# Nanobody design against a gammaproteobacterial transposase

A cysteine, set in a helix beside a tyrosine and close to a pair of aspartates, marked the site studied here. The target was a transposase from Gammaproteobacteria, possibly a single domain of it, and the binder was a 125-residue nanobody. Nothing was tested at the bench, so every structure and every change in binding described here was computed.

Target sequence: MPAEEFIINTYCLIDDLYKELFPNPIRTRGYKPKLSDSEVITMEIVGEWLGYHKDIEIWKYFRRHWFHFFPNIPARTKLASQGASLWSVKQKITERC

Starting nanobody: QVQLVESGGGSVQAGGSLRLSCAASGSTSSLFETGWFRQAPGKEREGVAALRWANDKTYYADSVKGRFTVSLDNAKNTVYLQMNSLKPEDTALYYCAARTALRPLNIDPEDYAYWGQGTQVTVSA

Numbering runs sequentially along each chain, without an antibody numbering scheme. In the starting model, the binder's Phe32 in CDR1 lay against target Ile8, Tyr11 and Cys12. From CDR2, Arg52 formed salt bridges with target Asp15 and Asp16, and Lys57 also paired with Asp16. CDR3 placed Leu102 among hydrophobic target residues, Arg103 against Glu39 and Pro104 on Ser36.

Each design was made from the best one so far, called the baseline, and compared with it. All substitutions were in the binder.

## 1. T100V

Versus the baseline, the T100V variant was predicted to be about as good a binder. Thr100 in CDR3 only grazed target His68 and Phe69, and valine did the same. Trading a hydroxyl for a methyl group preserved the branched shape and apparently changed little at so loose a contact. The starting design remained the baseline.

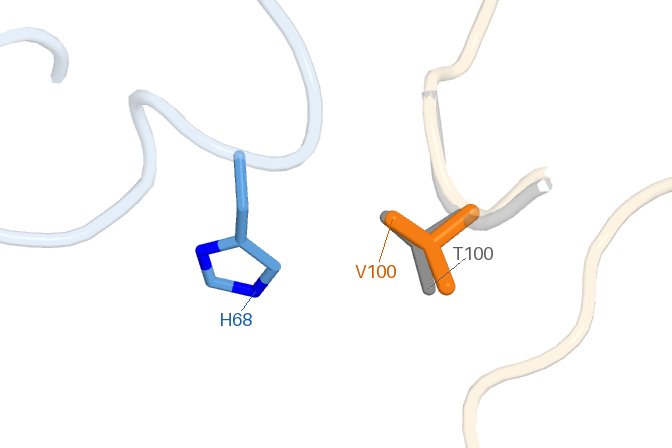
T100V near target His68, with the old side chain in gray, the new one in orange and the target's residues in blue. The close-ups each come from a single predicted structure, whose polar contacts are dashed; the text counts only contacts that most of the models share.

## 2. N55Y

For N55Y, predicted target affinity was lower than the baseline's. Asn55 in CDR2 had made light contact with target Cys12 and Asp16. With tyrosine there, the nanobody could not be placed reliably on the target. The larger ring may have been hard to accommodate in this design, but no dependable contacts were available to check that. The substitution was not kept.

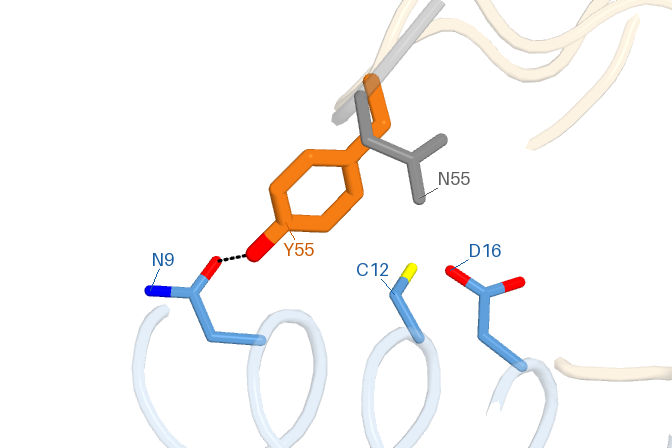
N55Y with target Asn9, Cys12 and Asp16.

## 3. S30K

S30K left the modelled affinity essentially as it was. Ser30 in CDR1 brushed target Glu4 and Phe69, while lysine brushed Glu4 and His68. A lysine near a glutamate could in principle form a salt bridge, but none appeared, and the flexible side chain seemed to stay peripheral. The baseline kept its serine.

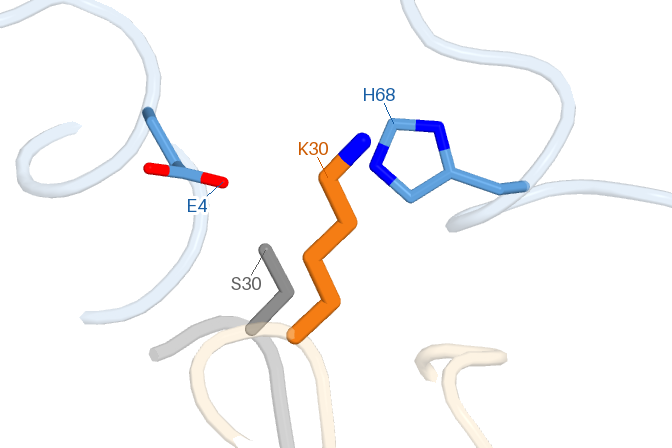
S30K with target Glu4 and His68.

## 4. E33L and T100H

Together, E33L and T100H made no appreciable difference to predicted complex formation. Position 33 in CDR1 had no persistent target contact as either glutamate or leucine. His100 settled against target His68, which threonine had only grazed, and the binder's Arg103 gained a hydrogen bond to the backbone of target Lys34. These added contacts brought no net benefit, though opposing effects of the two substitutions could not be excluded. Neither was carried forward.

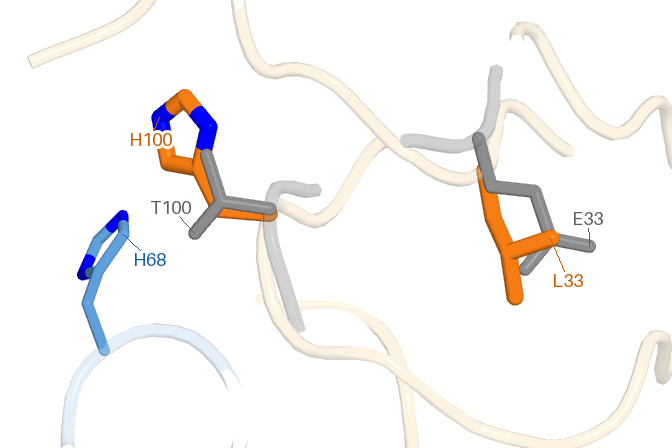
T100H and E33L, with target His68.

## 5. P104Y

The P104Y variant was probably a weaker binder than the baseline, according to the model. Pro104 in CDR3 had rested on target Ser36, and the tyrosine variant had no trustworthy bound arrangement. Proline is compact and restricts the backbone, so its replacement may have loosened the loop, crowded the target surface, or both. Proline was retained.

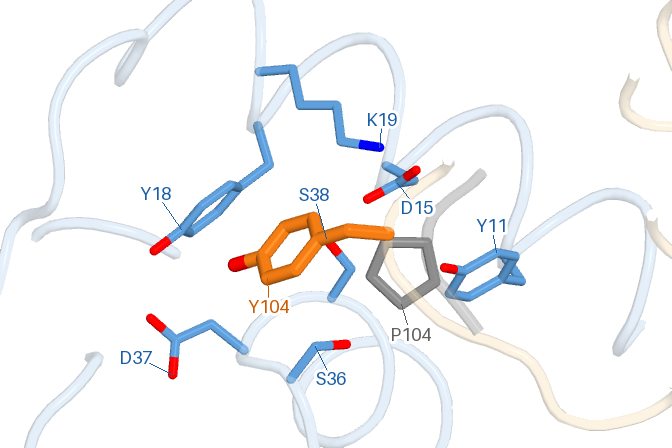
P104Y with target Ser36 and surrounding residues, including Tyr11, Asp15 and Lys19.

## 6. T100V and L105I

With T100V and L105I combined, computed target affinity was higher than the baseline's. Val100 now packed against target His68 and Phe69, a suitable match of an aliphatic side chain with aromatic rings. Ile105, also in CDR3, stayed at the fringe of target Asp15 and Lys19, as leucine had. The binder's Lys57 came near the like charge of target Lys19.

Since T100V alone had been neutral, Ile105 presumably contributed, perhaps by shaping the loop so that valine sat closer. L105I was never tried alone, so the gain belonged to the pair. This design became the baseline.

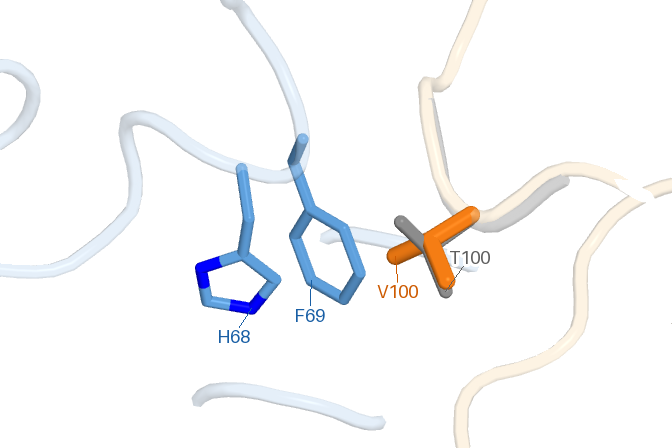
T100V with target His68 and Phe69.

## 7. E33L

On its own, E33L greatly improved predicted affinity for the target. Neither Glu33 nor Leu33 held a lasting target contact, so direct packing did not explain the result. Elsewhere, the binder's Arg52 and Lys57 were no longer close to target Lys19, which may have eased repulsion between positive charges.

Leucine might also have supported the binding loops from within the nanobody. Any such benefit seemed to depend on context, because design 4 had paired it with His100 to no net effect. Leu33 was carried into the new baseline.

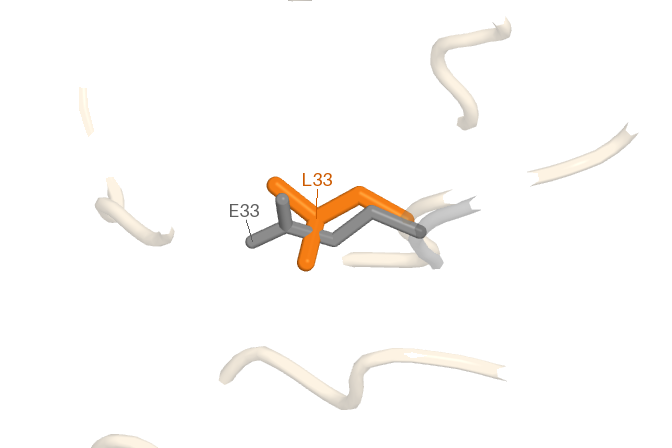
E33L, with no target residue close enough to be drawn.

## 8. A54S

The predicted consequence of A54S for complex formation was a loss. Ala54 in CDR2 lightly touched target Ile8 and Cys12, and serine did likewise, so the contacts offered no clear explanation. One possibility was that a hydroxyl beside these nonpolar side chains gave up water without finding a hydrogen-bond partner. Alanine stayed.

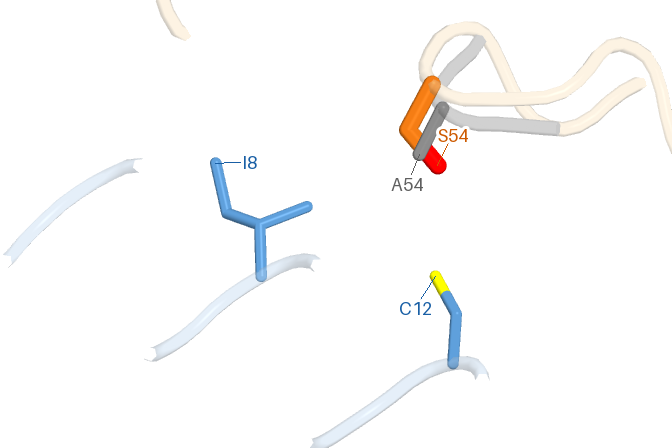
A54S with target Ile8 and Cys12.

## 9. N55Y and A113D

Versus the baseline, the variant carrying N55Y and A113D was predicted to be the stronger binder. Asn55 had by this stage formed a hydrogen bond with target Asp16. Tyr55 instead hydrogen-bonded to target Asn9 and laid its ring against Asn9 and Cys12, using both the polar tip and the flat face of the side chain. Position 113 in CDR3 had no stable target contact before or after, and the binder's Arg52 lost its salt bridge to target Asp15.

N55Y had fared differently in design 2. The intervening substitutions, or Asp113 itself, may have allowed the ring to fit, but their effects were not separated. Both substitutions entered the baseline.

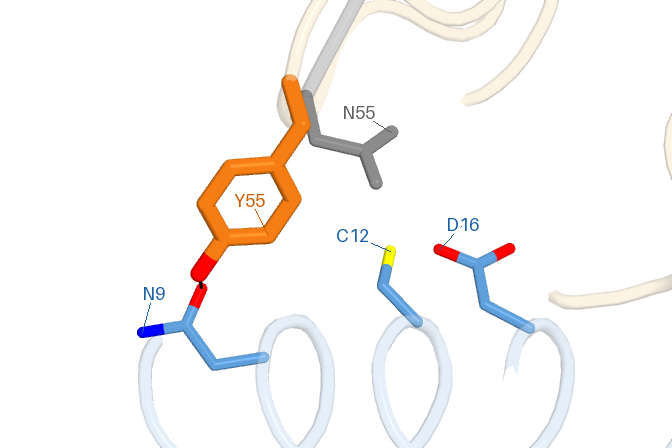
N55Y with target Asn9, Cys12 and Asp16.

## 10. A54M and V100L

For A54M with V100L, predicted target affinity was far below the baseline's. Met54 packed against target Ile8 and Cys12, but Leu100 lost the hold that valine had on His68 and Phe69. The binder's Tyr55 no longer packed on target Asn9, nor Leu102 on Ile8. Binder Arg103 gained a salt bridge to target Glu39 and a hydrogen bond to the Lys34 backbone, evidently without compensating.

The added bulk may have shifted the nanobody away from its closest fit, although neither substitution could be blamed individually. Both were discarded.

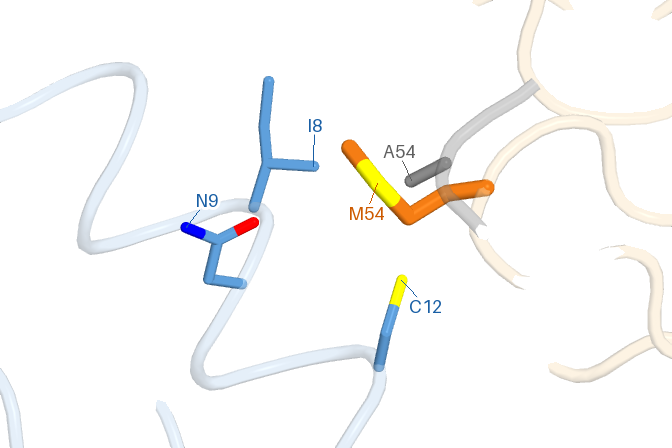
A54M with target Ile8, Asn9 and Cys12.

## 11. Y55F

Y55F sharply weakened modelled affinity for the target. Phenylalanine preserved the ring's packing on target Asn9 and Cys12 but could not make the hydrogen bond to Asn9. Because only the hydroxyl was removed, this was good evidence that the polar tip mattered and that aromatic packing alone was insufficient. Tyr55 remained in the baseline.

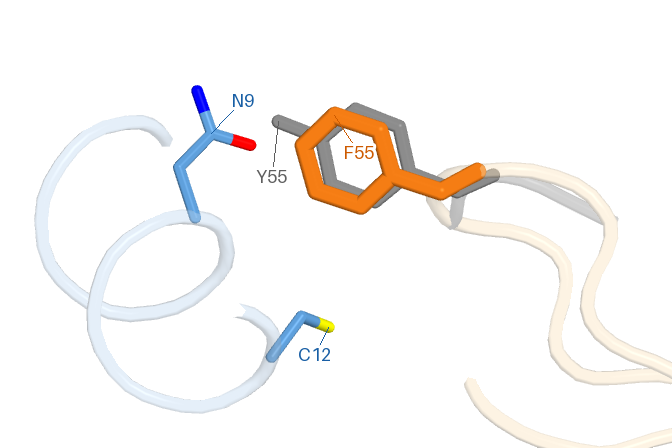
Y55F with target Asn9 and Cys12.

## 12. R103K and P104V

R103K and P104V together brought a large predicted loss in complex formation. In the baseline, Arg103 only skimmed target Tyr11, Glu39, Pro71 and Asn72, while Pro104 skimmed Tyr11, Asp15, Lys19 and Ser36. The variant could not be positioned with confidence, even though lysine preserved the positive charge. Such light contacts suggested a role in loop shape, consistent with design 5, but the two substitutions were not separated. The baseline was unchanged.

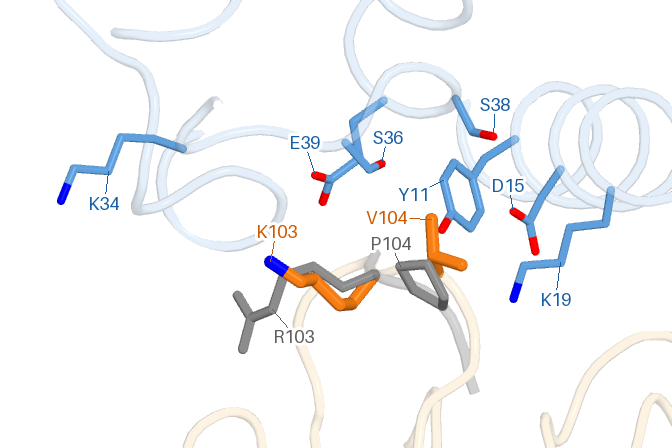
P104V and R103K with nearby target residues, including Tyr11, Ser36 and Glu39.

## 13. L102D and R103Y

The variant with L102D and R103Y was expected to be a much weaker binder than the baseline. Leu102 had nestled among target Ile7, Ile8, Tyr11, Phe69 and Phe70, with a backbone-to-backbone hydrogen bond to Phe69, whereas Arg103 made only glancing contacts. No reliable complex emerged for the variant. Putting a charged aspartate into that hydrophobic patch was a plausible cause, though Tyr103 may also have contributed. Neither substitution was kept.

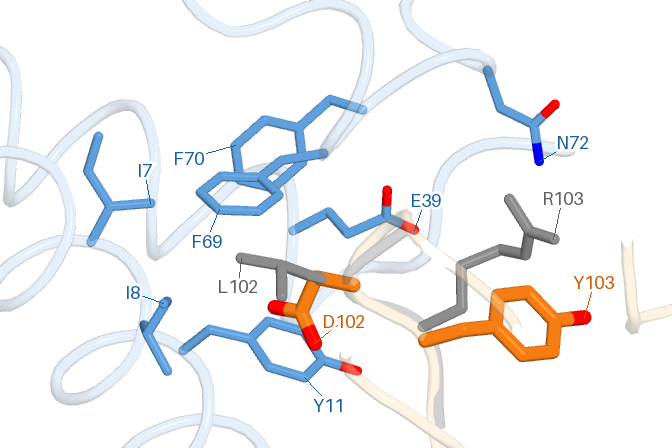
L102D and R103Y laid onto the earlier design's pose, with target residues including Ile7, Ile8, Tyr11, Phe69 and Phe70.

## 14. A101N

With A101N, computed target affinity was much lower than the baseline's. Ala101 in CDR3 had packed on target Pro71, and asparagine touched both Pro71 and Phe69. The backbone of binder Leu102 gained a hydrogen bond to target Tyr11, but binder Val100 lost its packing on Phe69. The larger, polar amide probably suited this nonpolar spot poorly and displaced its neighbor. Alanine was retained.

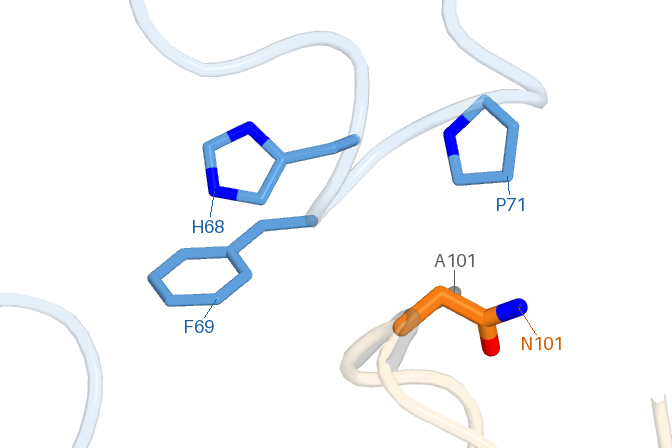
A101N with target His68, Phe69 and Pro71.

## 15. F32Y

F32Y greatly reduced predicted affinity for the target. Both rings packed on target Tyr11 and Cys12, but the added hydroxyl gained no hydrogen bond to the target, and the binder's Tyr55 lost its packing on Asn9. Unlike the hydroxyl at position 55, this one seemed to take up room without finding a partner. Phe32 stayed in the baseline.

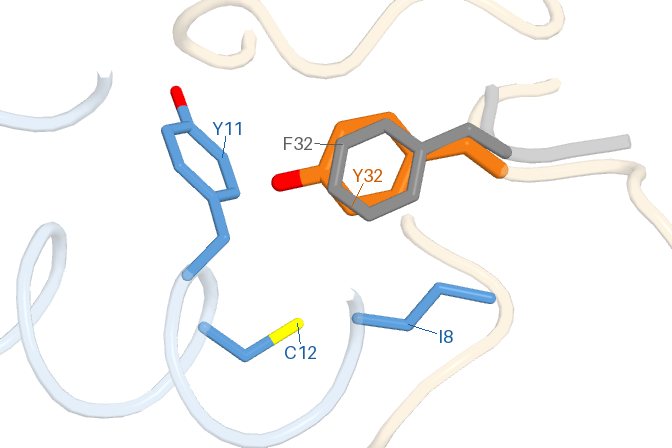
F32Y with target Ile8, Tyr11 and Cys12.

## 16. P104L

The modelled effect of P104L on complex formation was a large loss. Proline's light contacts with target Tyr11, Asp15, Lys19 and Ser36 gave way to an uncertain binding arrangement. Every design that replaced Pro104, whether with tyrosine, valine or leucine, had this problem, which suggested that its compact, constrained ring helped to hold CDR3 in shape. The substitution was not adopted.

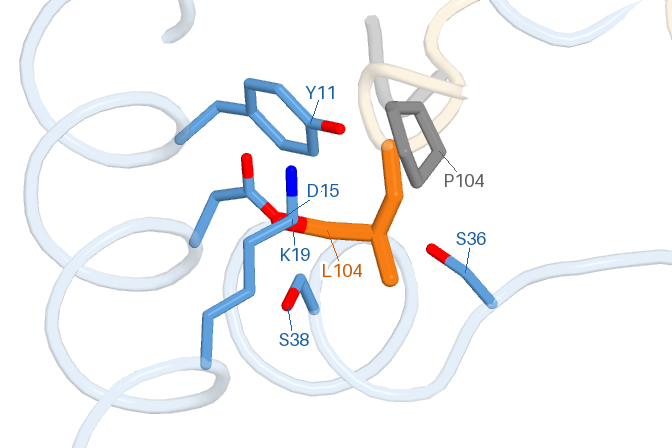
P104L with target Tyr11, Asp15, Lys19, Ser36 and Ser38.

## The final design and what the target favored

Design 9 was the best overall, carrying E33L, N55Y, T100V, L105I and A113D. It was predicted to bind far better than the starting nanobody, and its interface was modelled with confidence.

Final nanobody: QVQLVESGGGSVQAGGSLRLSCAASGSTSSLFLTGWFRQAPGKEREGVAALRWAYDKTYYADSVKGRFTVSLDNAKNTVYLQMNSLKPEDTALYYCAARVALRPINIDPEDYDYWGQGTQVTVSA

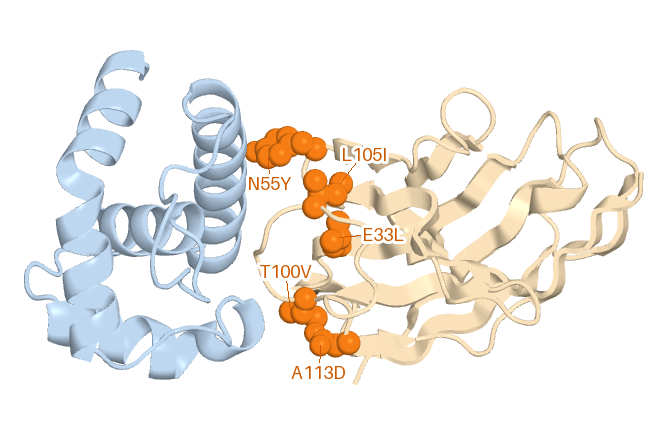
The whole final complex, with the target in pale blue, the binder in pale orange and side chains that differ from the start as orange spheres.

The predictions favored a close-fitting hydrophobic center. Binder Leu102 filled the patch formed by target Ile7, Ile8, Tyr11, Phe69 and Phe70, and its backbone bonded to that of Phe69. Compact Val100 and Ala101 covered target His68, Phe69 and Pro71, while Phe32 supplied a plain aromatic ring against Tyr11 and Cys12.

Around that center, the favored polar groups had specific partners. Binder Tyr55 needed its hydroxyl for target Asn9. Binder Arg52 and Lys57 paired with target Asp16, and Ser30 hydrogen-bonded to Glu4, although Lys57 still lay near the like charge of target Lys19. Apart from these contacts, the predictions favored leucine at binder position 33, alanine at 54, proline at 104, and Ile105 in combination with Val100.

The changes they disfavored were unpartnered polar groups at binder positions 32, 54 and 101, and any of the replacements tried for Pro104. On the weaker evidence of paired substitutions, they also argued against a charge at 102 and against enlarging 54 and 100 together.